# Side-Chain Requirements at a Nanobody Interface with an NlpC/P60 Domain-Containing Protein

The target is an NlpC/P60 domain-containing protein from Rhodobacterales, and the binder is a nanobody.

Target sequence: MSWWAGYVGIPFEDGGRGRCACDCWGLVRLVHAECLGVELPSYGEISARDLVRVARAIGAGQADPCWEVVDIPAAFDVVLMRARGDSRSVAHVGIAVDAERLLHTEAATGAVVVPMPHLSVAGRVMGFRRYRR

Starting nanobody sequence: EVQLVESGGGLVQPGGSLRLSCAASGRTSGISAMGWFRQAPGKGRELVASINSIGNVRYYPDSVEGRFTISRDNAKRMVYLQMNSLRAEDTAVYYCAALDLGPSGDFKKYWGQGTQVTVSS

In silico complex, binder last:
Amino acid sequence: MSWWAGYVGIPFEDGGRGRCACDCWGLVRLVHAECLGVELPSYGEISARDLVRVARAIGAGQADPCWEVVDIPAAFDVVLMRARGDSRSVAHVGIAVDAERLLHTEAATGAVVVPMPHLSVAGRVMGFRRYRR
Amino acid sequence: EVQLVESGGGLVQPGGSLRLSCAASGRTSGISAMGWFRQAPGKGRELVASINSIGNVRYYPDSVEGRFTISRDNAKRMVYLQMNSLRAEDTAVYYCAALDLGPSGDFKKYWGQGTQVTVSS
Repeated sequence: MSWWAGYVGIPFEDGGRGRCACDCWGLVRLVHAECLGVELPSYGEISARDLVRVARAIGAGQADPCWEVVDIPAAFDVVLMRARGDSRSVAHVGIAVDAERLLHTEAATGAVVVPMPHLSVAGRVMGFRRYRR
Repeated sequence: EVQLVESGGGLVQPGGSLRLSCAASGRTSGISAMGWFRQAPGKGRELVASINSIGNVRYYPDSVEGRFTISRDNAKRMVYLQMNSLRAEDTAVYYCAALDLGPSGDFKKYWGQGTQVTVSS
């Protein structure tokens, strides 16, 4: 079942949290809510331009213990990404479709599915997280 | 504010079929998704199907994929779960759930009272 197809093409909007438009954390939260009935914490994030709170909660320090580090992603795992360049901080997030594909949204494209080796994302992927309740 | 009433549960033999129904009433205009969960004795609730408000996103865990089908009729405010090829391990109380997603991304989840499904020889 291709649950991800219904999200492709949702326009990007910084701070967006719904089906009409969403940013990167908004898309992650929307997918977990609609597909799994799971409310991921917002962590107070309101802008894709500054993911400090999400990065604190689920990044390397993992302030929120509900997240598990996984090496091989499965559907719905969160994909942590850096900004373009060599930043070591989490600046972007997406959702694994499977072990090889990423659903994510950016201002230039809106929501798309891309292979994780694709040049647009390959050097940006930092790791994967699975939410446990 | 939102009430959910399940129906259609019962006793069925292995390999049989049942169709569960969930009627939604009250202030349903904010419902972004609905789904079915099940709970066997001594276990937690497990998602078995979900569908978003316009019906273009559906999800099933591997345990029921290919056997269960969720659908909705928005005009009647109904959600259905068609369960085919039932197995003993499908025995559980089945709950309808509705997700009311607010404009800021906050949401409430509403539950029905549950309907018993028993698969037994």

All structures and outcomes described here are computed predictions; none has been measured in an assay.

## CDR1, CDR2 and the tip of CDR3

Trial 1 combines Ser32Tyr in CDR1, Ser50Asp in CDR2 and Asp106Glu in CDR3. In the starting design, Ser32 lightly touches the target's Glu34, Ser50 packs against Cys35 and hydrogen-bonds to its backbone, and Asp106 lies near Glu39, a residue of like charge. Together the substitutions are predicted to be strongly deleterious, and the starting design remains the best design so far. The model no longer places the binder with confidence, so no new contacts can be read. Glu106 keeps the negative charge beside Glu39 and so probably relieves nothing, but the trial cannot show which substitution does the harm.

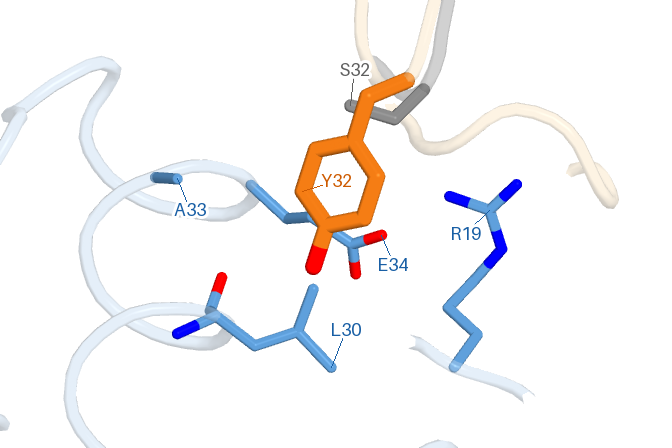
Close-up of Ser32Tyr laid onto the earlier design's pose, with the old side chain in gray, the new one in orange and target residues Arg19, Leu30, Ala33 and Glu34 in blue. The close-ups each come from a single predicted structure, whose polar contacts are dashed; the description keeps to bonds found in a majority of the models.

Trial 2 makes a single CDR2 substitution, Val57Phe. Val57 packs against the target's Trp3, Gly6 and Tyr7. The change is predicted to be strongly deleterious and is not kept; the binding pose becomes uncertain. Phenylalanine is much bulkier than valine, and the likely reason is that this site has no room for the larger ring.

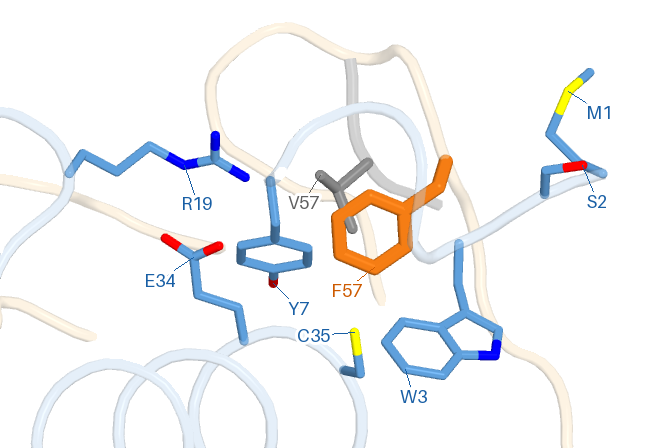
Close-up of Val57Phe with target residues Met1, Ser2, Trp3, Tyr7, Arg19, Glu34 and Cys35.

Trial 3 moves to the tip of CDR3 with Leu101Gly and Pro103Asp. Leu101 makes slight contact with the target's Leu30, and Pro103 with Arg17. The pair is predicted to be strongly deleterious, with no reliable pose, and the best design so far stands. Asp103 would bring a negative charge towards positive Arg17, so charge alone does not account for the result. Glycine's loss of the leucine side chain may contribute, though the two effects cannot be separated.

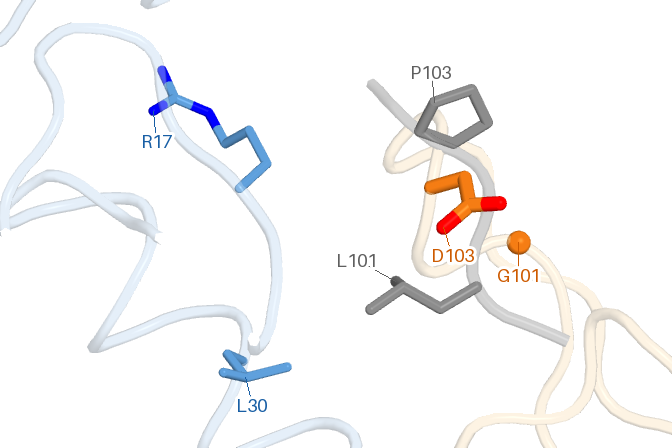
Close-up of Pro103Asp and Leu101Gly laid onto the earlier design's pose, with target residues Arg17 and Leu30.

## The CDR3 tip against Leu30, Ala33 and Arg17

Trial 4 combines Met34Phe in CDR1 with Leu101Phe and Gly102Ser in CDR3. Neither Met34 nor Gly102 holds a steady contact with the target, while Leu101 only grazes Leu30. This set is predicted to be beneficial, and all three substitutions are carried forward. Phe101 now packs against the target's Leu30 and Ala33, whereas Phe34 and Ser102 still make no steady contact. Elsewhere, the binder's Asn52 gains a hydrogen bond to Glu34, Ile54 packs on Arg19 and Pro103 on Arg17; Ala33 of the binder loses its contact with Glu34, and Leu99 its contact with the target's Ala33. A larger apolar surface at position 101 plausibly helps, but the gain belongs to the set.

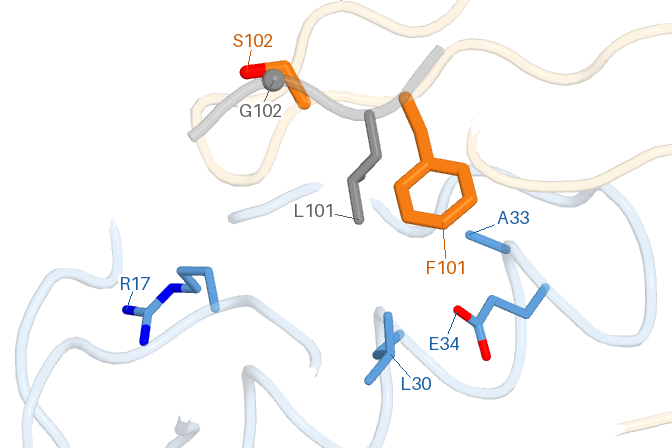
Close-up of Leu101Phe and Gly102Ser with target residues Arg17, Leu30, Ala33 and Glu34.

Trial 5 tests Ser50Lys and Tyr59Ser in CDR2 with Phe101Arg in CDR3. Ser50 still bonds to the backbone of Cys35, Tyr59 packs among the target's Trp3, Cys35, Leu36 and Phe76, and Phe101 covers Leu30 and Ala33. The combination is predicted to be strongly deleterious and is dropped, its pose unresolved. It replaces two aromatic rings with polar or charged side chains at largely apolar contacts, a probable cause, although no single substitution can be blamed.

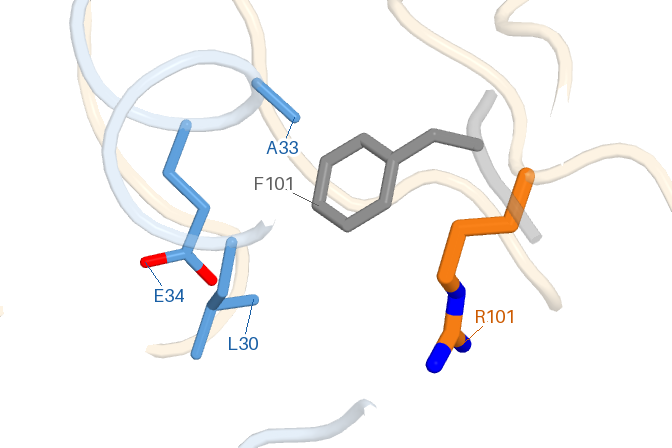
Close-up of Phe101Arg laid onto the earlier design's pose, with target residues Leu30, Ala33 and Glu34.

Trial 6 isolates position 103 with Pro103Ala. In the best design so far, Pro103 packs against the target's Arg17. Even this small change is predicted to be strongly deleterious, so proline stays. The model finds no dependable pose. Alanine offers less surface to Arg17, but that seems a thin explanation for so large a drop, and the contacts do not supply a better one.

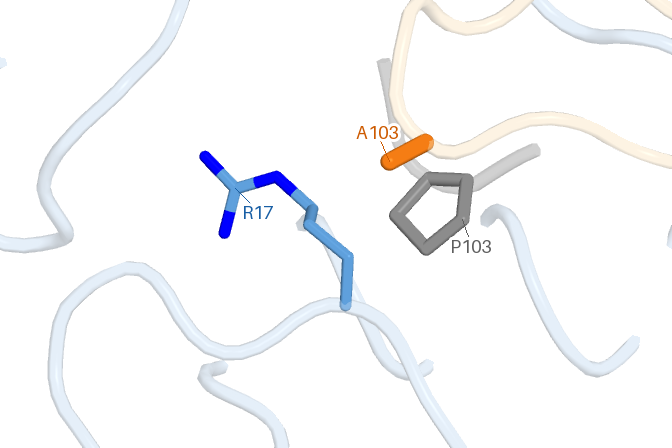
Close-up of Pro103Ala laid onto the earlier design's pose, with target residue Arg17.

## The CDR3 base and Gly37

Trial 7 pairs Arg58Thr in CDR2 with Leu99Tyr in CDR3. Arg58 brushes the target's Met1 and Trp3; Leu99 packs on Gly37. The pair is predicted to be beneficial, and both substitutions join the best design so far. Thr58 still grazes Trp3 and Tyr99 still packs on Gly37. The binder's Ala33 regains its contact with Glu34, while Pro103 loses its contact with Arg17. These modest shifts do not clearly explain the gain, nor do they divide it between the two positions.

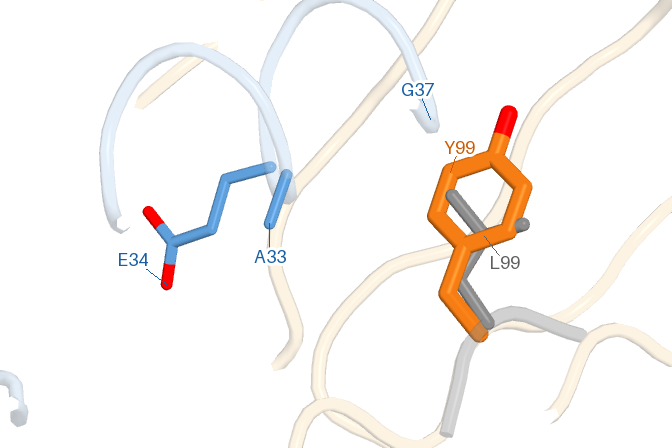
Close-up of Leu99Tyr with target residues Ala33, Glu34 and Gly37.

Trial 8 joins Tyr59Ser in CDR2 to Phe107Met in CDR3. Tyr59 keeps its contacts with Trp3, Cys35, Leu36 and Phe76, and Phe107 packs against the target's Ala33, Gly37 and Glu39. Predicted to be strongly deleterious, the pair is rejected, and no trustworthy pose emerges. Both positions lose an aromatic ring, which is the likely difficulty, but their shares remain unknown.

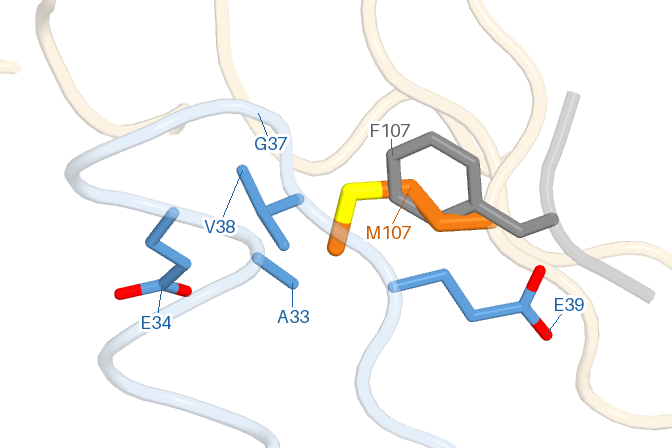
Close-up of Phe107Met laid onto the earlier design's pose, with target residues Ala33, Glu34, Gly37, Val38 and Glu39.

Trial 9 changes Phe107 alone, to glutamine, at the same contacts with Ala33, Gly37 and Glu39. Phe107Gln is predicted to be strongly deleterious, and phenylalanine is retained. The pose is again lost. Glutamine is polar and lacks the ring, so it probably cannot replace phenylalanine's broad apolar surface.

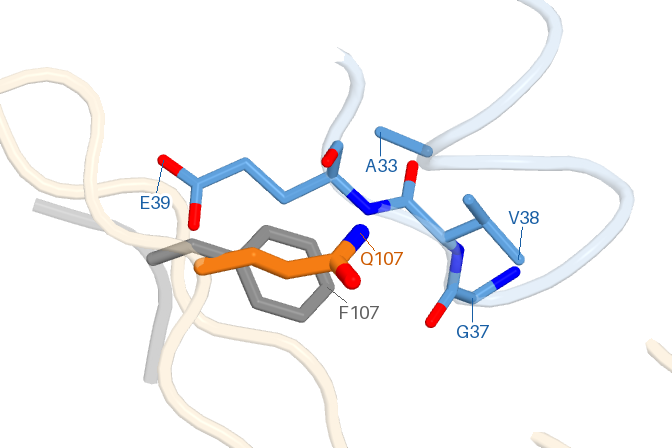
Close-up of Phe107Gln laid onto the earlier design's pose, with target residues Ala33, Gly37, Val38 and Glu39.

Trial 10 returns to position 99 with Tyr99Ile, where the tyrosine packs on Gly37. The substitution is predicted to be neutral, and the best design so far keeps Tyr99. Ile99 packs on Gly37 as well, and the backbone of the binder's Gly105 gains a hydrogen bond to Arg29. An apolar side chain apparently serves here about as well as tyrosine's ring.

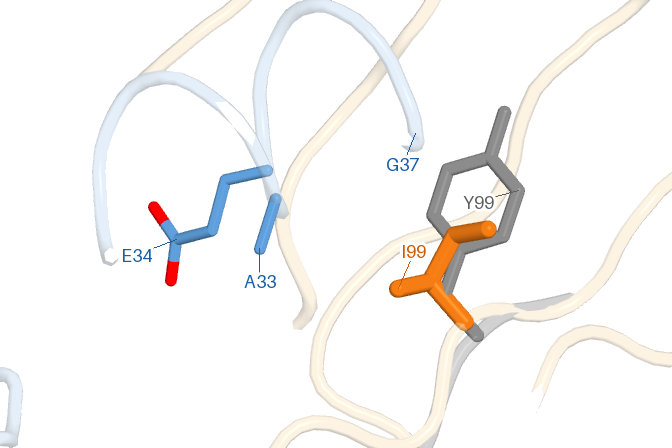
Close-up of Tyr99Ile with target residues Ala33, Glu34 and Gly37.

## CDR2 from Cys35 to Arg19

Trial 11 tests Ser50Trp alone. Ser50 packs on the target's Cys35 and hydrogen-bonds to its backbone. The outcome is predicted to be strongly deleterious, and serine remains. With no confident placement, the new contacts are unknown; tryptophan is probably too large for a position occupied by so small a side chain.

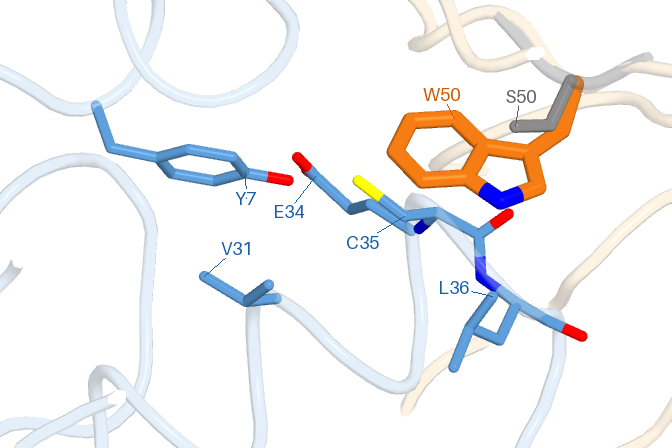
Close-up of Ser50Trp laid onto the earlier design's pose, with target residues Tyr7, Val31, Glu34, Cys35 and Leu36.

Trial 12 groups Ala33His in CDR1 with Asn56Asp and Val57Thr in CDR2. The binder's Ala33 packs on Glu34, Asn56 hydrogen-bonds to the backbone of Gly6, and Val57 contacts Trp3, Gly6 and Tyr7. The group is predicted to be strongly deleterious and is not adopted, its pose being unreliable. Threonine is close to valine in size but more polar, which may weaken the apolar contact at position 57; the other two substitutions could matter equally.

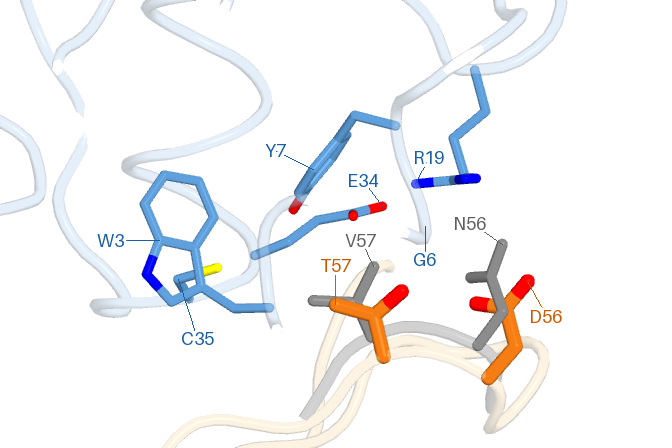
Close-up of Val57Thr and Asn56Asp laid onto the earlier design's pose, with target residues Trp3, Gly6, Tyr7, Arg19, Glu34 and Cys35.

Trial 13 examines Ile54Asn, replacing an isoleucine that packs on the target's Arg19. It is predicted to be neutral, so Ile54 is kept. Asn54 only skims Arg19, while Pro103 regains its contact with Arg17. The apolar contact with charged Arg19 therefore seems dispensable.

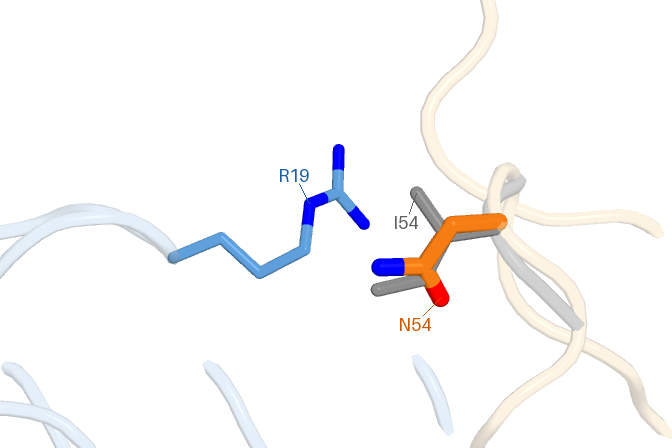
Close-up of Ile54Asn with target residue Arg19.

## CDR3 position 99 and the Tyr59 contact region

Trial 14 makes the substitution Tyr99Trp, again starting from a tyrosine packed on Gly37. It is predicted to be beneficial, and Trp99 enters the best design so far. The tryptophan side chain keeps the Gly37 contact and adds a hydrogen bond to the backbone of the target's Ala33. Pro103 once more packs on Arg17, while Phe107 gives up its contact with Ala33. The added hydrogen bond, together with a larger aromatic surface, is a reasonable explanation.

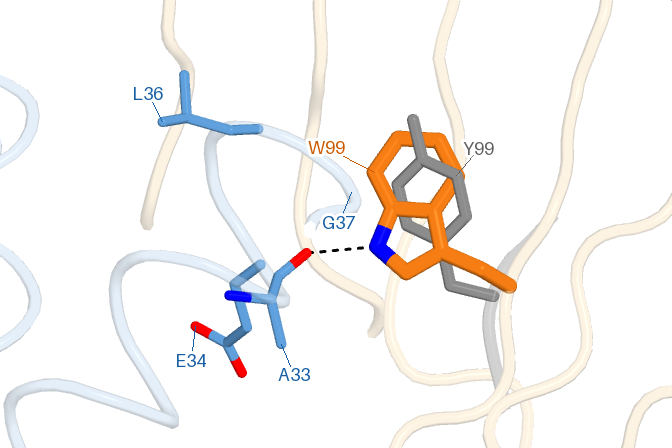
Close-up of Tyr99Trp with target residues Ala33, Glu34, Leu36 and Gly37.

Trial 15 combines Ile54Asp, Thr58Leu and Tyr59Glu, all in CDR2. Ile54 packs on Arg19, Thr58 lightly touches Met1 and Trp3, and Tyr59 contacts Trp3, Cys35, Leu36 and Phe76. The trio is predicted to be strongly deleterious, leaving the best design so far intact and the pose undefined. Glu59 would place a charge among mostly apolar residues, a likely penalty, though the trial does not isolate it.

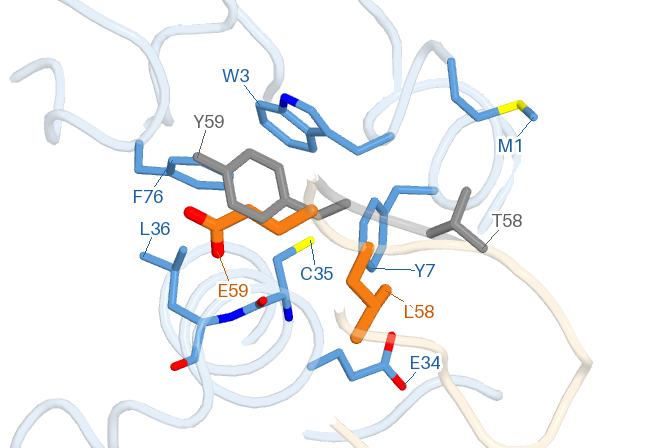
Close-up of Tyr59Glu and Thr58Leu laid onto the earlier design's pose, with target residues Met1, Trp3, Tyr7, Glu34, Cys35, Leu36 and Phe76.

Trial 16 pairs Tyr59Asp with Pro103Trp. Tyr59 holds the same contacts, and Pro103 packs on Arg17. This pair, too, is predicted to be strongly deleterious and is discarded without a confident pose. Asp59 loses the ring and introduces a charge, which probably suits the apolar surroundings poorly; the contribution of Trp103 is unresolved.

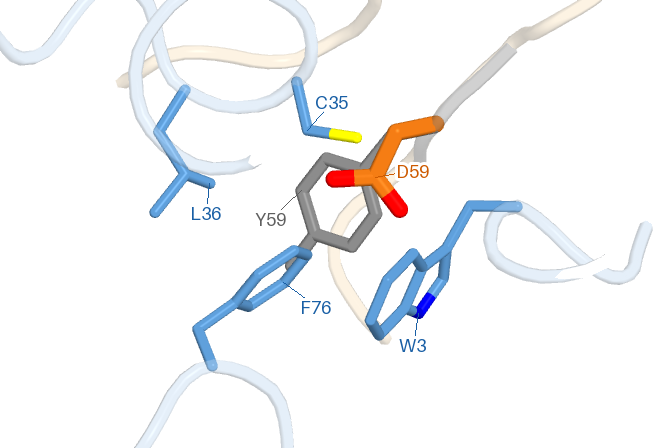
Close-up of Tyr59Asp laid onto the earlier design's pose, with target residues Trp3, Cys35, Leu36 and Phe76.

## The final design and what this target wants from a binder

The best design overall is the one from trial 14. It carries Met34Phe, Arg58Thr, Leu99Trp, Leu101Phe and Gly102Ser, and is predicted to be far better than the starting design.

Final nanobody sequence: EVQLVESGGGLVQPGGSLRLSCAASGRTSGISAFGWFRQAPGKGRELVASINSIGNVTYYPDSVEGRFTISRDNAKRMVYLQMNSLRAEDTAVYYCAAWDFSPSGDFKKYWGQGTQVTVSS

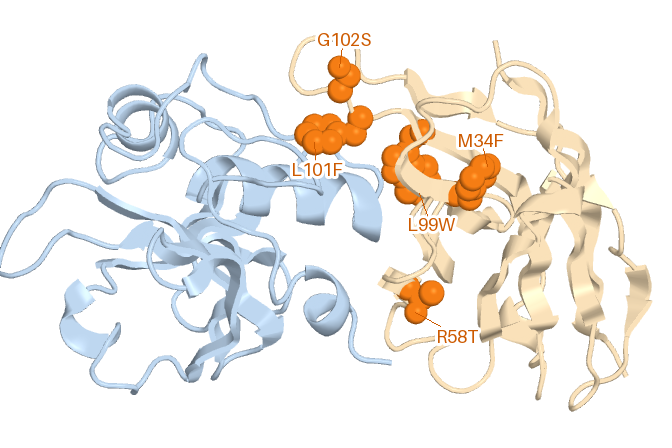
The whole final complex, with the target in pale blue, the binder in pale orange and the side chains that differ from the start as orange spheres.

The predictions favor a binder that presents aromatic and apolar side chains to the target's apolar patches, supported by small polar groups that reach its backbone. Phe107, against Gly37, Val38 and Glu39, is best kept aromatic: glutamine alone fails there, and methionine fails in combination. Tyr59 covers Trp3, Cys35, Leu36 and Phe76. Serine, glutamate and aspartate all appear there in failed combinations, so a large aromatic residue is the cautious choice, although the position is never tested alone.

Position 57 favors a mid-sized apolar side chain against Trp3, Gly6 and Tyr7; phenylalanine is clearly unfavorable, and threonine is doubtful. Position 50 favors a small polar residue that can bond to the backbone of Cys35. Tryptophan fails there by itself, and aspartate and lysine fail alongside other changes.

In CDR3, position 99 accepts tyrosine or isoleucine about equally but favors tryptophan, which also reaches the backbone of Ala33. Phenylalanine at 101 suits Leu30 and Ala33, though its benefit is shared with two other substitutions. Proline at 103 should be retained: alanine alone is strongly unfavorable, even though the contact with Arg17 comes and goes among the better designs, so that contact is unlikely to be the whole reason. Position 54 is more forgiving, since asparagine performs about as well as isoleucine.

Asn52, Asn56 and Lys109 supply further hydrogen bonds, to Glu34 and to the backbones of Gly6 and Gly37 respectively. Their individual importance is untested, so keeping them is a precaution. Above all, the predictions advise against oversized side chains at positions 50 and 57, loss of the ring at 107, and, with less certainty, charge at 59.